User: The target is uL23, a protein of the bacterial large ribosomal subunit, and the binder is a nanobody.

Target: MRISNIINRPIVTEKSTNLTKEGKFTFDVNRSASKGAIANDINRIYGVDVVDVRTYIMPGKQRRVSRTSRETARKLWKKAVVKLKEGQTIDMFGQG

Starting nanobody: EVQLVESGGGVVQPGRSLRLSCAASGYIFILHIMHWVRQAPGKGLEWIGSIGMVGGTNYNPSLKSLVTISRDDSTNTLYLQMNSLRAEDTAIYYCARGRGQIGKPGDLSYFDWWGKGTLVTVSS

A model of the two together, with the target as the first chain:
Amino acid sequence: MRISNIINRPIVTEKSTNLTKEGKFTFDVNRSASKGAIANDINRIYGVDVVDVRTYIMPGKQRRVSRTSRETARKLWKKAVVKLKEGQTIDMFGQG
Amino acid sequence: EVQLVESGGGVVQPGRSLRLSCAASGYIFILHIMHWVRQAPGKGLEWIGSIGMVGGTNYNPSLKSLVTISRDDSTNTLYLQMNSLRAEDTAIYYCARGRGQIGKPGDLSYFDWWGKGTLVTVSS
Repeated sequence: MRISNIINRPIVTEKSTNLTKEGKFTFDVNRSASKGAIANDINRIYGVDVVDVRTYIMPGKQRRVSRTSRETARKLWKKAVVKLKEGQTIDMFGQG
Repeated sequence: EVQLVESGGGVVQPGRSLRLSCAASGYIFILHIMHWVRQAPGKGLEWIGSIGMVGGTNYNPSLKSLVTISRDDSTNTLYLQMNSLRAEDTAIYYCARGRGQIGKPGDLSYFDWWGKGTLVTVSS
């Protein structure tokens, strides 16, 4: 279907896993994606109702290039935390 | 369009192992839970197990010691490893894409796409 998606991958860390207890789910998303577009894609992909979207522009890991001390620019990425309608969830862990 | 293509089936002797593959295309594989399901001749569908978006697995309790599910998100491929095969494991094996909602094992409404299946025959 969509090869160039708004949603890139799920984010699973200790923090994001704890947020799932509050009905919140975390994704790496296209940097140009609006909150409305993110909500629509999550709704379509998982058959859920997103009631809130928060986004953050995140810095990537800083790393040195080759044998120099010169640093490359960090790759910026957009994190989205979506909240679902009460009683809904996304099974990210295969507990089905 | 979404496609799921199983391979690796065939005739195998009892006690042997077999690894099935499911090649996925037409969607972003990493965003979906994947499942294996089988149907023995003259029987209903039996859920084998699932693998989550980050690699967590859940198995039918009756099969958990005999099977292992894995996925390779870089090649969009789902795998089923089966060990110590018996004649009762003869079946058509399907891979299926989950919608990402929690559901009961064997509830077909929680899958939104199915492969064509691959036949495994365990025969001496």

Where is the binding site?

Model: It spans the target's N-terminal stretch, a helix end around Tyr46, and the C-terminal tail from Thr89 to Gly96. All structures and binding effects here are computed, not measured. Numbering runs sequentially along each chain, without an antibody scheme.

User: The starting nanobody is the current lead. What does V54Y in CDR2 do?

Model: It ranks worse. Binder Val54 rests against target Val12 and Phe93, whereas the tyrosine variant cannot be placed reliably. This hydrophobic spot may lack room for a ring, and valine stays.

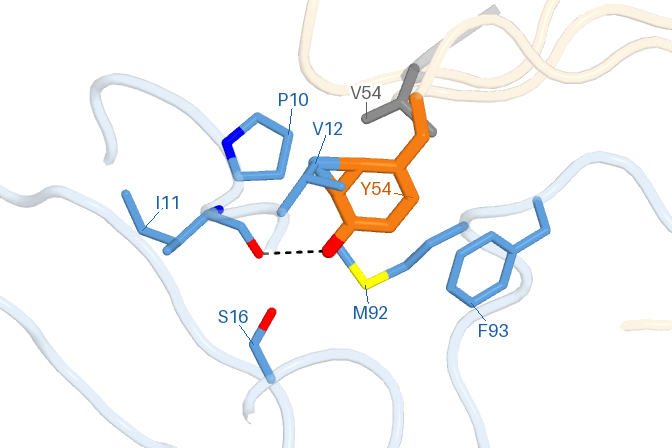
V54Y near target Val12 and Phe93, with the old side chain gray, the new one orange and target residues blue. These views use one predicted model apiece and draw its polar contacts as dashes; the text counts only contacts that most of the models share.

User: What about Y27L in CDR1?

Model: The edit is predicted to be neutral and is not kept. Binder Tyr27 has no consistent contact, and leucine only grazes target Ile3. Binder Asn58 stops packing against target Gln95, at no apparent cost.

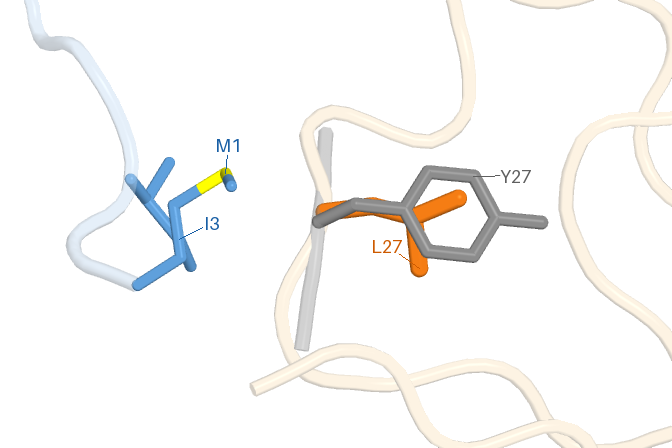
Y27L with target Met1 and Ile3.

User: And I30V, in the same loop?

Model: It ranks about the same, so isoleucine stays. Both side chains lean on target Arg9, suggesting that the extra carbon adds little. Binder Asn58 again loses its packing against target Gln95.

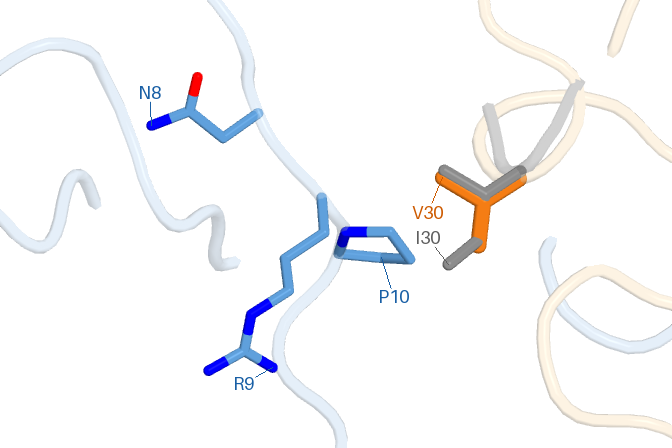
I30V beside target Asn8, Arg9 and Pro10.

User: How does R99F in CDR3 fare?

Model: The predicted effect is negative, and the edit is dropped. Binder Arg99 only brushes target Ile45, Tyr46 and Gly47, yet phenylalanine leaves the binding mode uncertain. Such light contacts do not explain the decline.

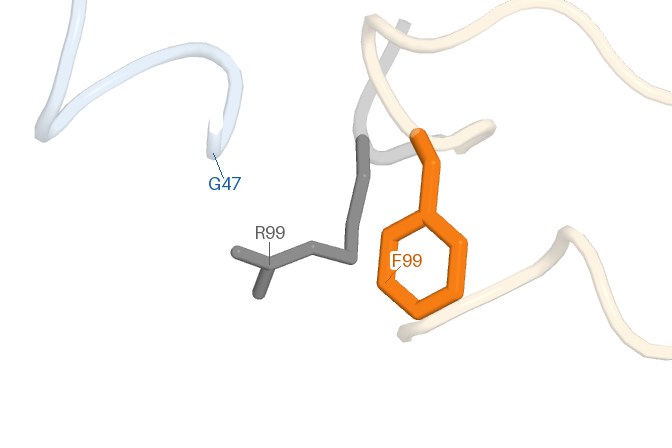
R99F near target Gly47.

User: What happens with K104Q in CDR3?

Model: No real change in affinity is expected, and lysine remains. Binder Lys104 skims target Gly96, while glutamine finds no lasting partner. Elsewhere, binder Ile28 gains packing against target Ser4, and binder Asn58 loses it against target Gln95.

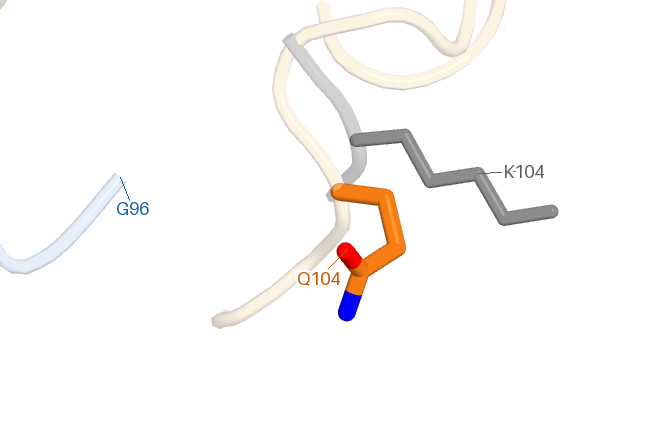
K104Q with target Gly96.

User: And G56Y in CDR2?

Model: It ranks level with the current lead and is not adopted. Binder Gly56 lightly touches target Phe93 and Gly94. Tyrosine lies against that phenylalanine, but the added contact brings no predicted benefit.

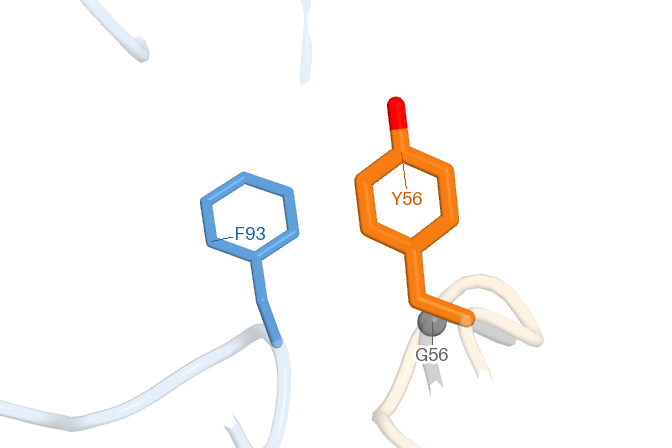
G56Y beside target Phe93.

User: What does L31D in CDR1 do?

Model: It is predicted to be strongly deleterious, so leucine stays. Binder Leu31 nestles against target Ile7 and Arg9, and its backbone hydrogen-bonds to target Tyr46. Aspartate yields no dependable complex, plausibly because burying a charge in these largely nonpolar surroundings is costly.

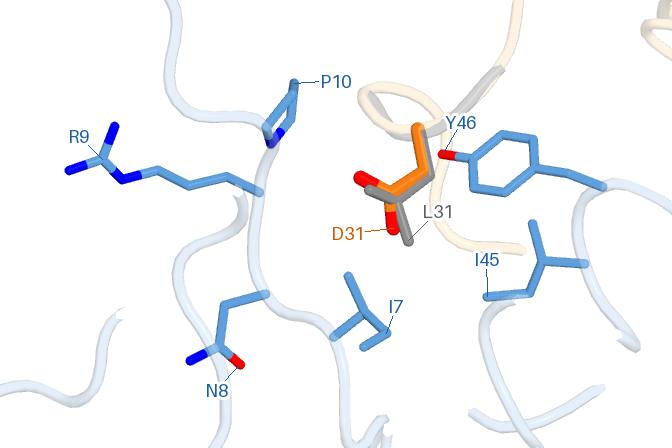
L31D laid onto the earlier design's pose, among target Ile7, Arg9 and Tyr46.

User: This round pairs I28N and I33T in CDR1. What is the result?

Model: The pair ranks better and becomes the current lead. Binder Ile28 only grazes target Ile3, Ile7 and Asn8, whereas Asn28 packs against target Ile3 and hydrogen-bonds to the backbone of target Ser4. Binder Ile33 rests on target Asp91 and Gly94, whereas Thr33 hydrogen-bonds to the backbone of that aspartate. Binder Gly103 also gains a backbone-to-backbone bond with target Gly96.

Small polar side chains probably suit these target loops, whose backbone groups are available for bonding. Neither edit can be credited alone.

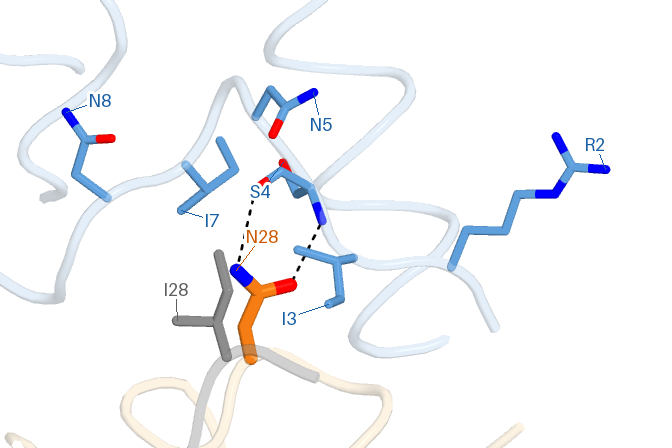
I28N with target Ile3, Ser4, Ile7 and Asn8.

User: On that background, what about G56K in CDR2?

Model: It is expected to enhance affinity and joins the current lead. Where glycine makes only glancing contact, binder Lys56 lies against target Phe93. Binder Ser50 also gains packing against target Gly94, and binder Asn58 bonds to the backbone of target Phe93.

Lysine's flexible hydrocarbon stem may cover the ring while letting its neighbours settle. Tyrosine reaches the same ring without benefit in the earlier background, so that contact alone seems insufficient.

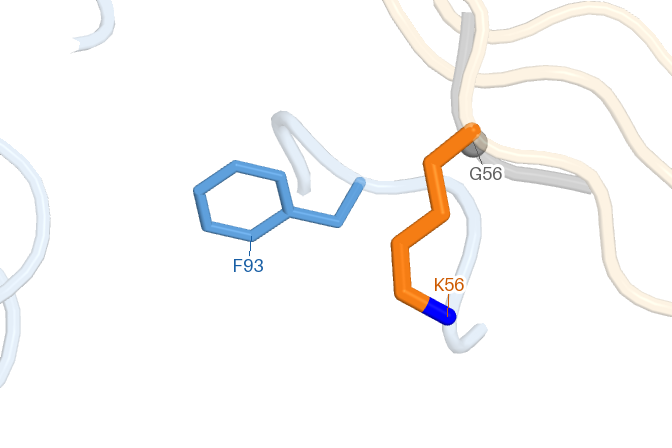
G56K beside target Phe93.

User: How does I30N in CDR1 compare?

Model: The predicted effect is neutral, and isoleucine stays. Asparagine trades packing against target Arg9 for a hydrogen bond to the backbone of target Asn8, while binder Leu31 loses contact with target Phe27. Gains and losses may cancel.

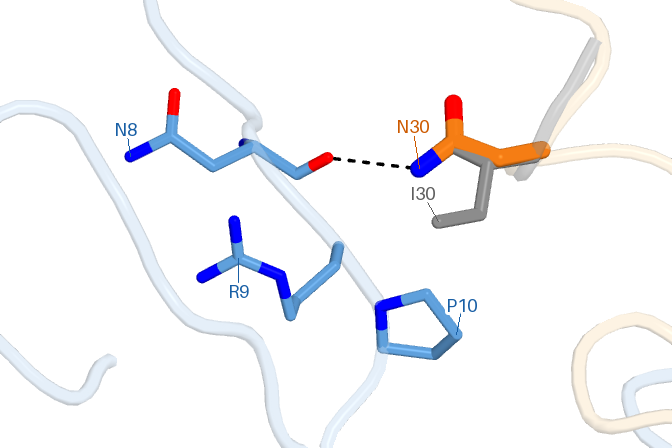
I30N near target Asn8, Arg9 and Pro10.

User: And L31V, next door?

Model: It ranks far worse and is discarded. In the current lead, binder Leu31 fits against target Ile7, Arg9 and Phe27, but valine gives no trustworthy arrangement. Hydrophobicity alone appears inadequate: the shorter, beta-branched side chain probably cannot fill the same space.

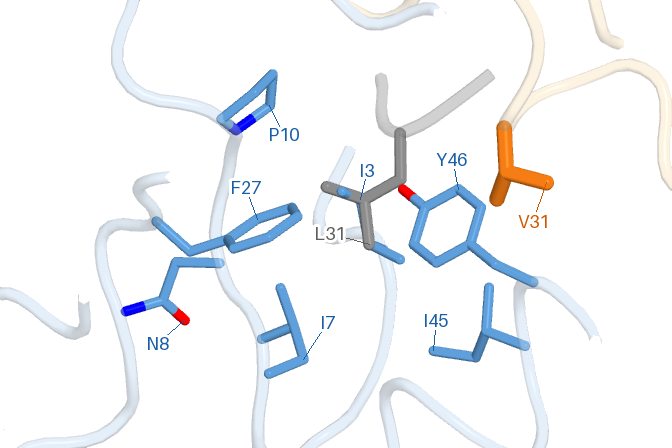
L31V among target Ile7, Phe27 and Tyr46.

User: What about K56Y in CDR2 together with G103H in CDR3?

Model: Together they are expected to reduce affinity, so neither is kept. Binder Tyr56 meets target Phe93 as lysine does, and binder His103 packs and hydrogen-bonds with target Gly96, which glycine only brushes in this comparison. However, binder Asn28 loses packing against target Ile3 and Ser4, as does binder Val54 against target Phe93. Those losses may outweigh the local gain, though the edits' effects cannot be separated.

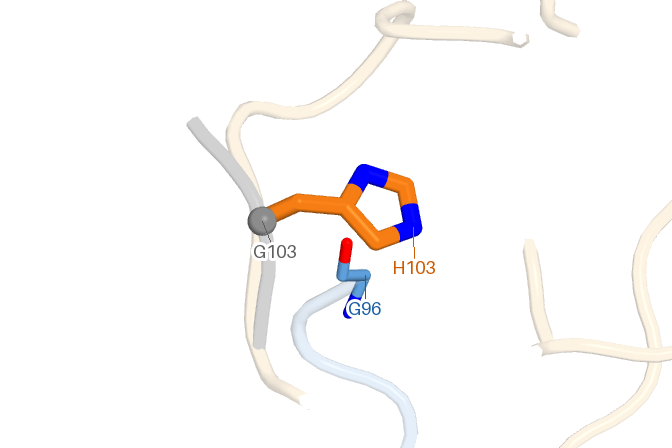
G103H with target Gly96.

User: How do G26M in CDR1 and V54F in CDR2 fare together?

Model: The predicted effect is strongly negative, and the current lead stands. Binder Gly26 scarcely reaches target Ile3, and binder Val54 sits against target Val12 and Phe93. With both edits, no reliable placement emerges. Crowding at position 54 would agree with V54Y, but methionine may also contribute.

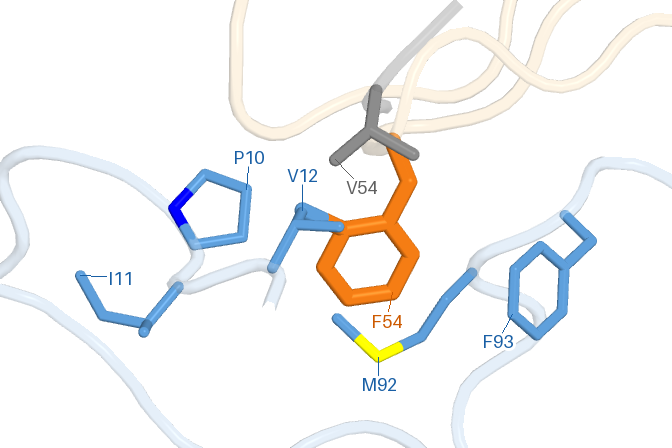
V54F near target Pro10, Val12 and Phe93.

User: What does L31E in CDR1 do?

Model: It is expected to reduce affinity sharply and is dropped. Leucine's fit against target Ile7, Arg9 and Phe27 gives way to an uncertain complex. Glutamate reaches further than aspartate, but presumably pays a similar price for burying its charge.

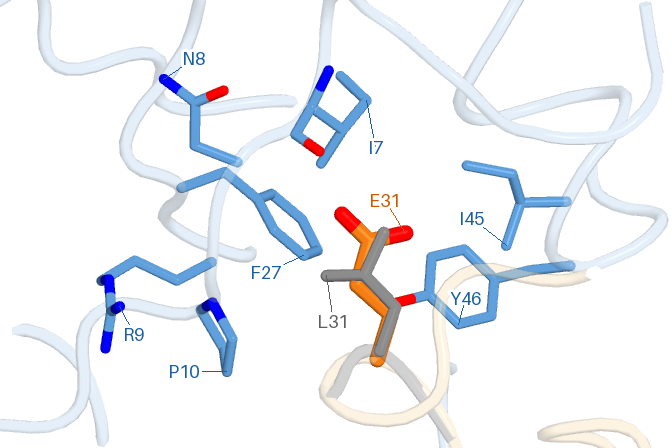
L31E laid onto the earlier design's pose, with target Ile7, Arg9, Phe27 and Tyr46.

User: And K104N in CDR3?

Model: The ranking hardly moves, so lysine stays. Either residue merely skims target Gly96. Binder Ile102 gains packing against that glycine and binder Tyr110 hydrogen-bonds to target Asp91, without a predicted advantage.

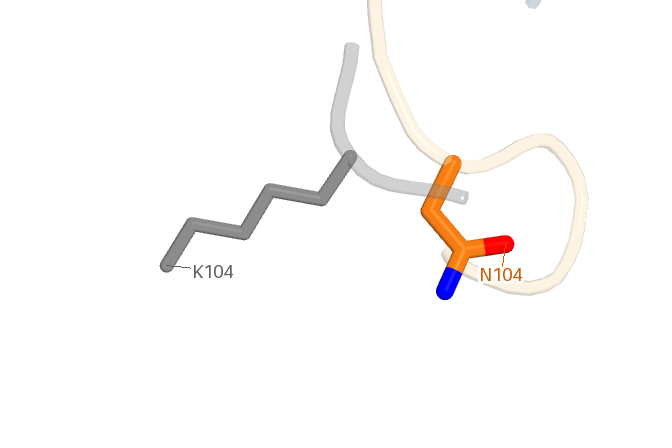
K104N, with no target residue close enough to be drawn.

User: What about Y110N, also in CDR3?

Model: This edit is predicted to be beneficial and enters the current lead. Binder Tyr110 hardly touches target Gly96, whereas Asn110 hydrogen-bonds to its backbone. Binder Thr33 gains a bond to the backbone of target Gly94, and the backbone of binder Ile102 gains one to target Thr89. The compact amide may let the target's tail settle closer.

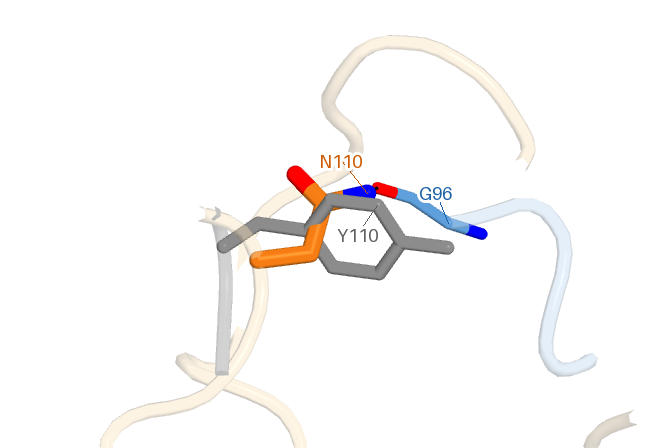
Y110N beside target Gly96.

User: How does a round with I102D and G103S in CDR3 turn out?

Model: It ranks far worse, and neither edit is kept. Binder Ile102 lies against target Thr89, Asp91 and Gln95, while aspartate holds no stable contact. Binder Gly103 bonds backbone to backbone with target Gly96, while serine only grazes target Gln95. Binder Asn28, Thr33 and Ser50 lose contacts too. Repulsion from target Asp91 and the loss of glycine's flexibility are both plausible causes.

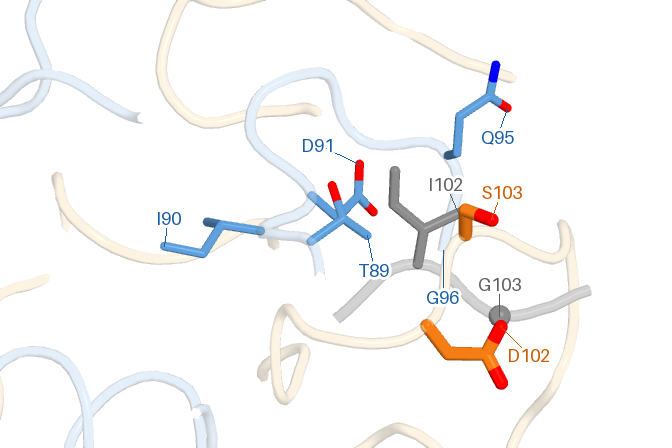
I102D and G103S with target Thr89, Asp91, Gln95 and Gly96.

User: Which design ranks best overall?

Model: The one carrying I28N, I33T, G56K and Y110N. It ranks far better than the start, and its interface is predicted with confidence.

Its sequence: EVQLVESGGGVVQPGRSLRLSCAASGYNFILHTMHWVRQAPGKGLEWIGSIGMVGKTNYNPSLKSLVTISRDDSTNTLYLQMNSLRAEDTAIYYCARGRGQIGKPGDLSNFDWWGKGTLVTVSS

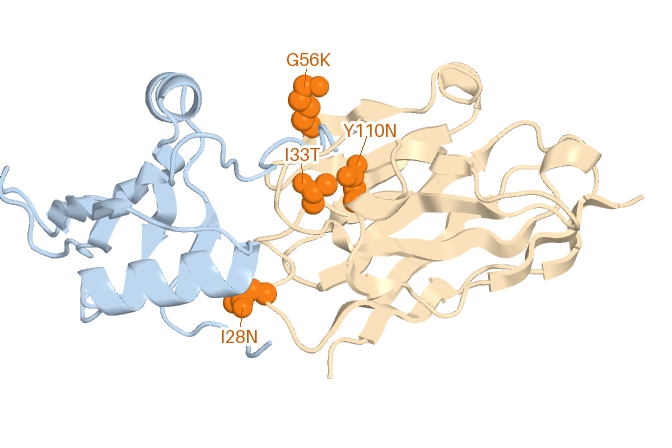
The whole final complex, with the target pale blue, the binder pale orange and side chains that differ from the start as orange spheres.

User: What does this target want from a binder?

Model: The predictions favor closely fitted hydrophobic side chains surrounded by hydrogen bonds to the target's backbone. Binder Leu31 fits against target Ile7, Arg9 and Phe27, while binder Val54 and Lys56 cover target Phe93. Binder Met53, never varied, contacts target Pro10, Tyr46 and Met92.

Around them, the favored design has small polar residues: binder Asn28 for the target's N-terminal loop, and Thr33 and Asn110 for its tail. Binder Ser50, Asn58, Gly100, Ile102 and Gly103 also hold that tail. Binder positions 27, 30 and 104 tolerate the edits tried.

The predictions disfavor acidic or shorter side chains at binder position 31, aromatic rings at 54, and phenylalanine at 99. They also favor keeping Ile102 and Gly103, although that evidence comes only from paired edits.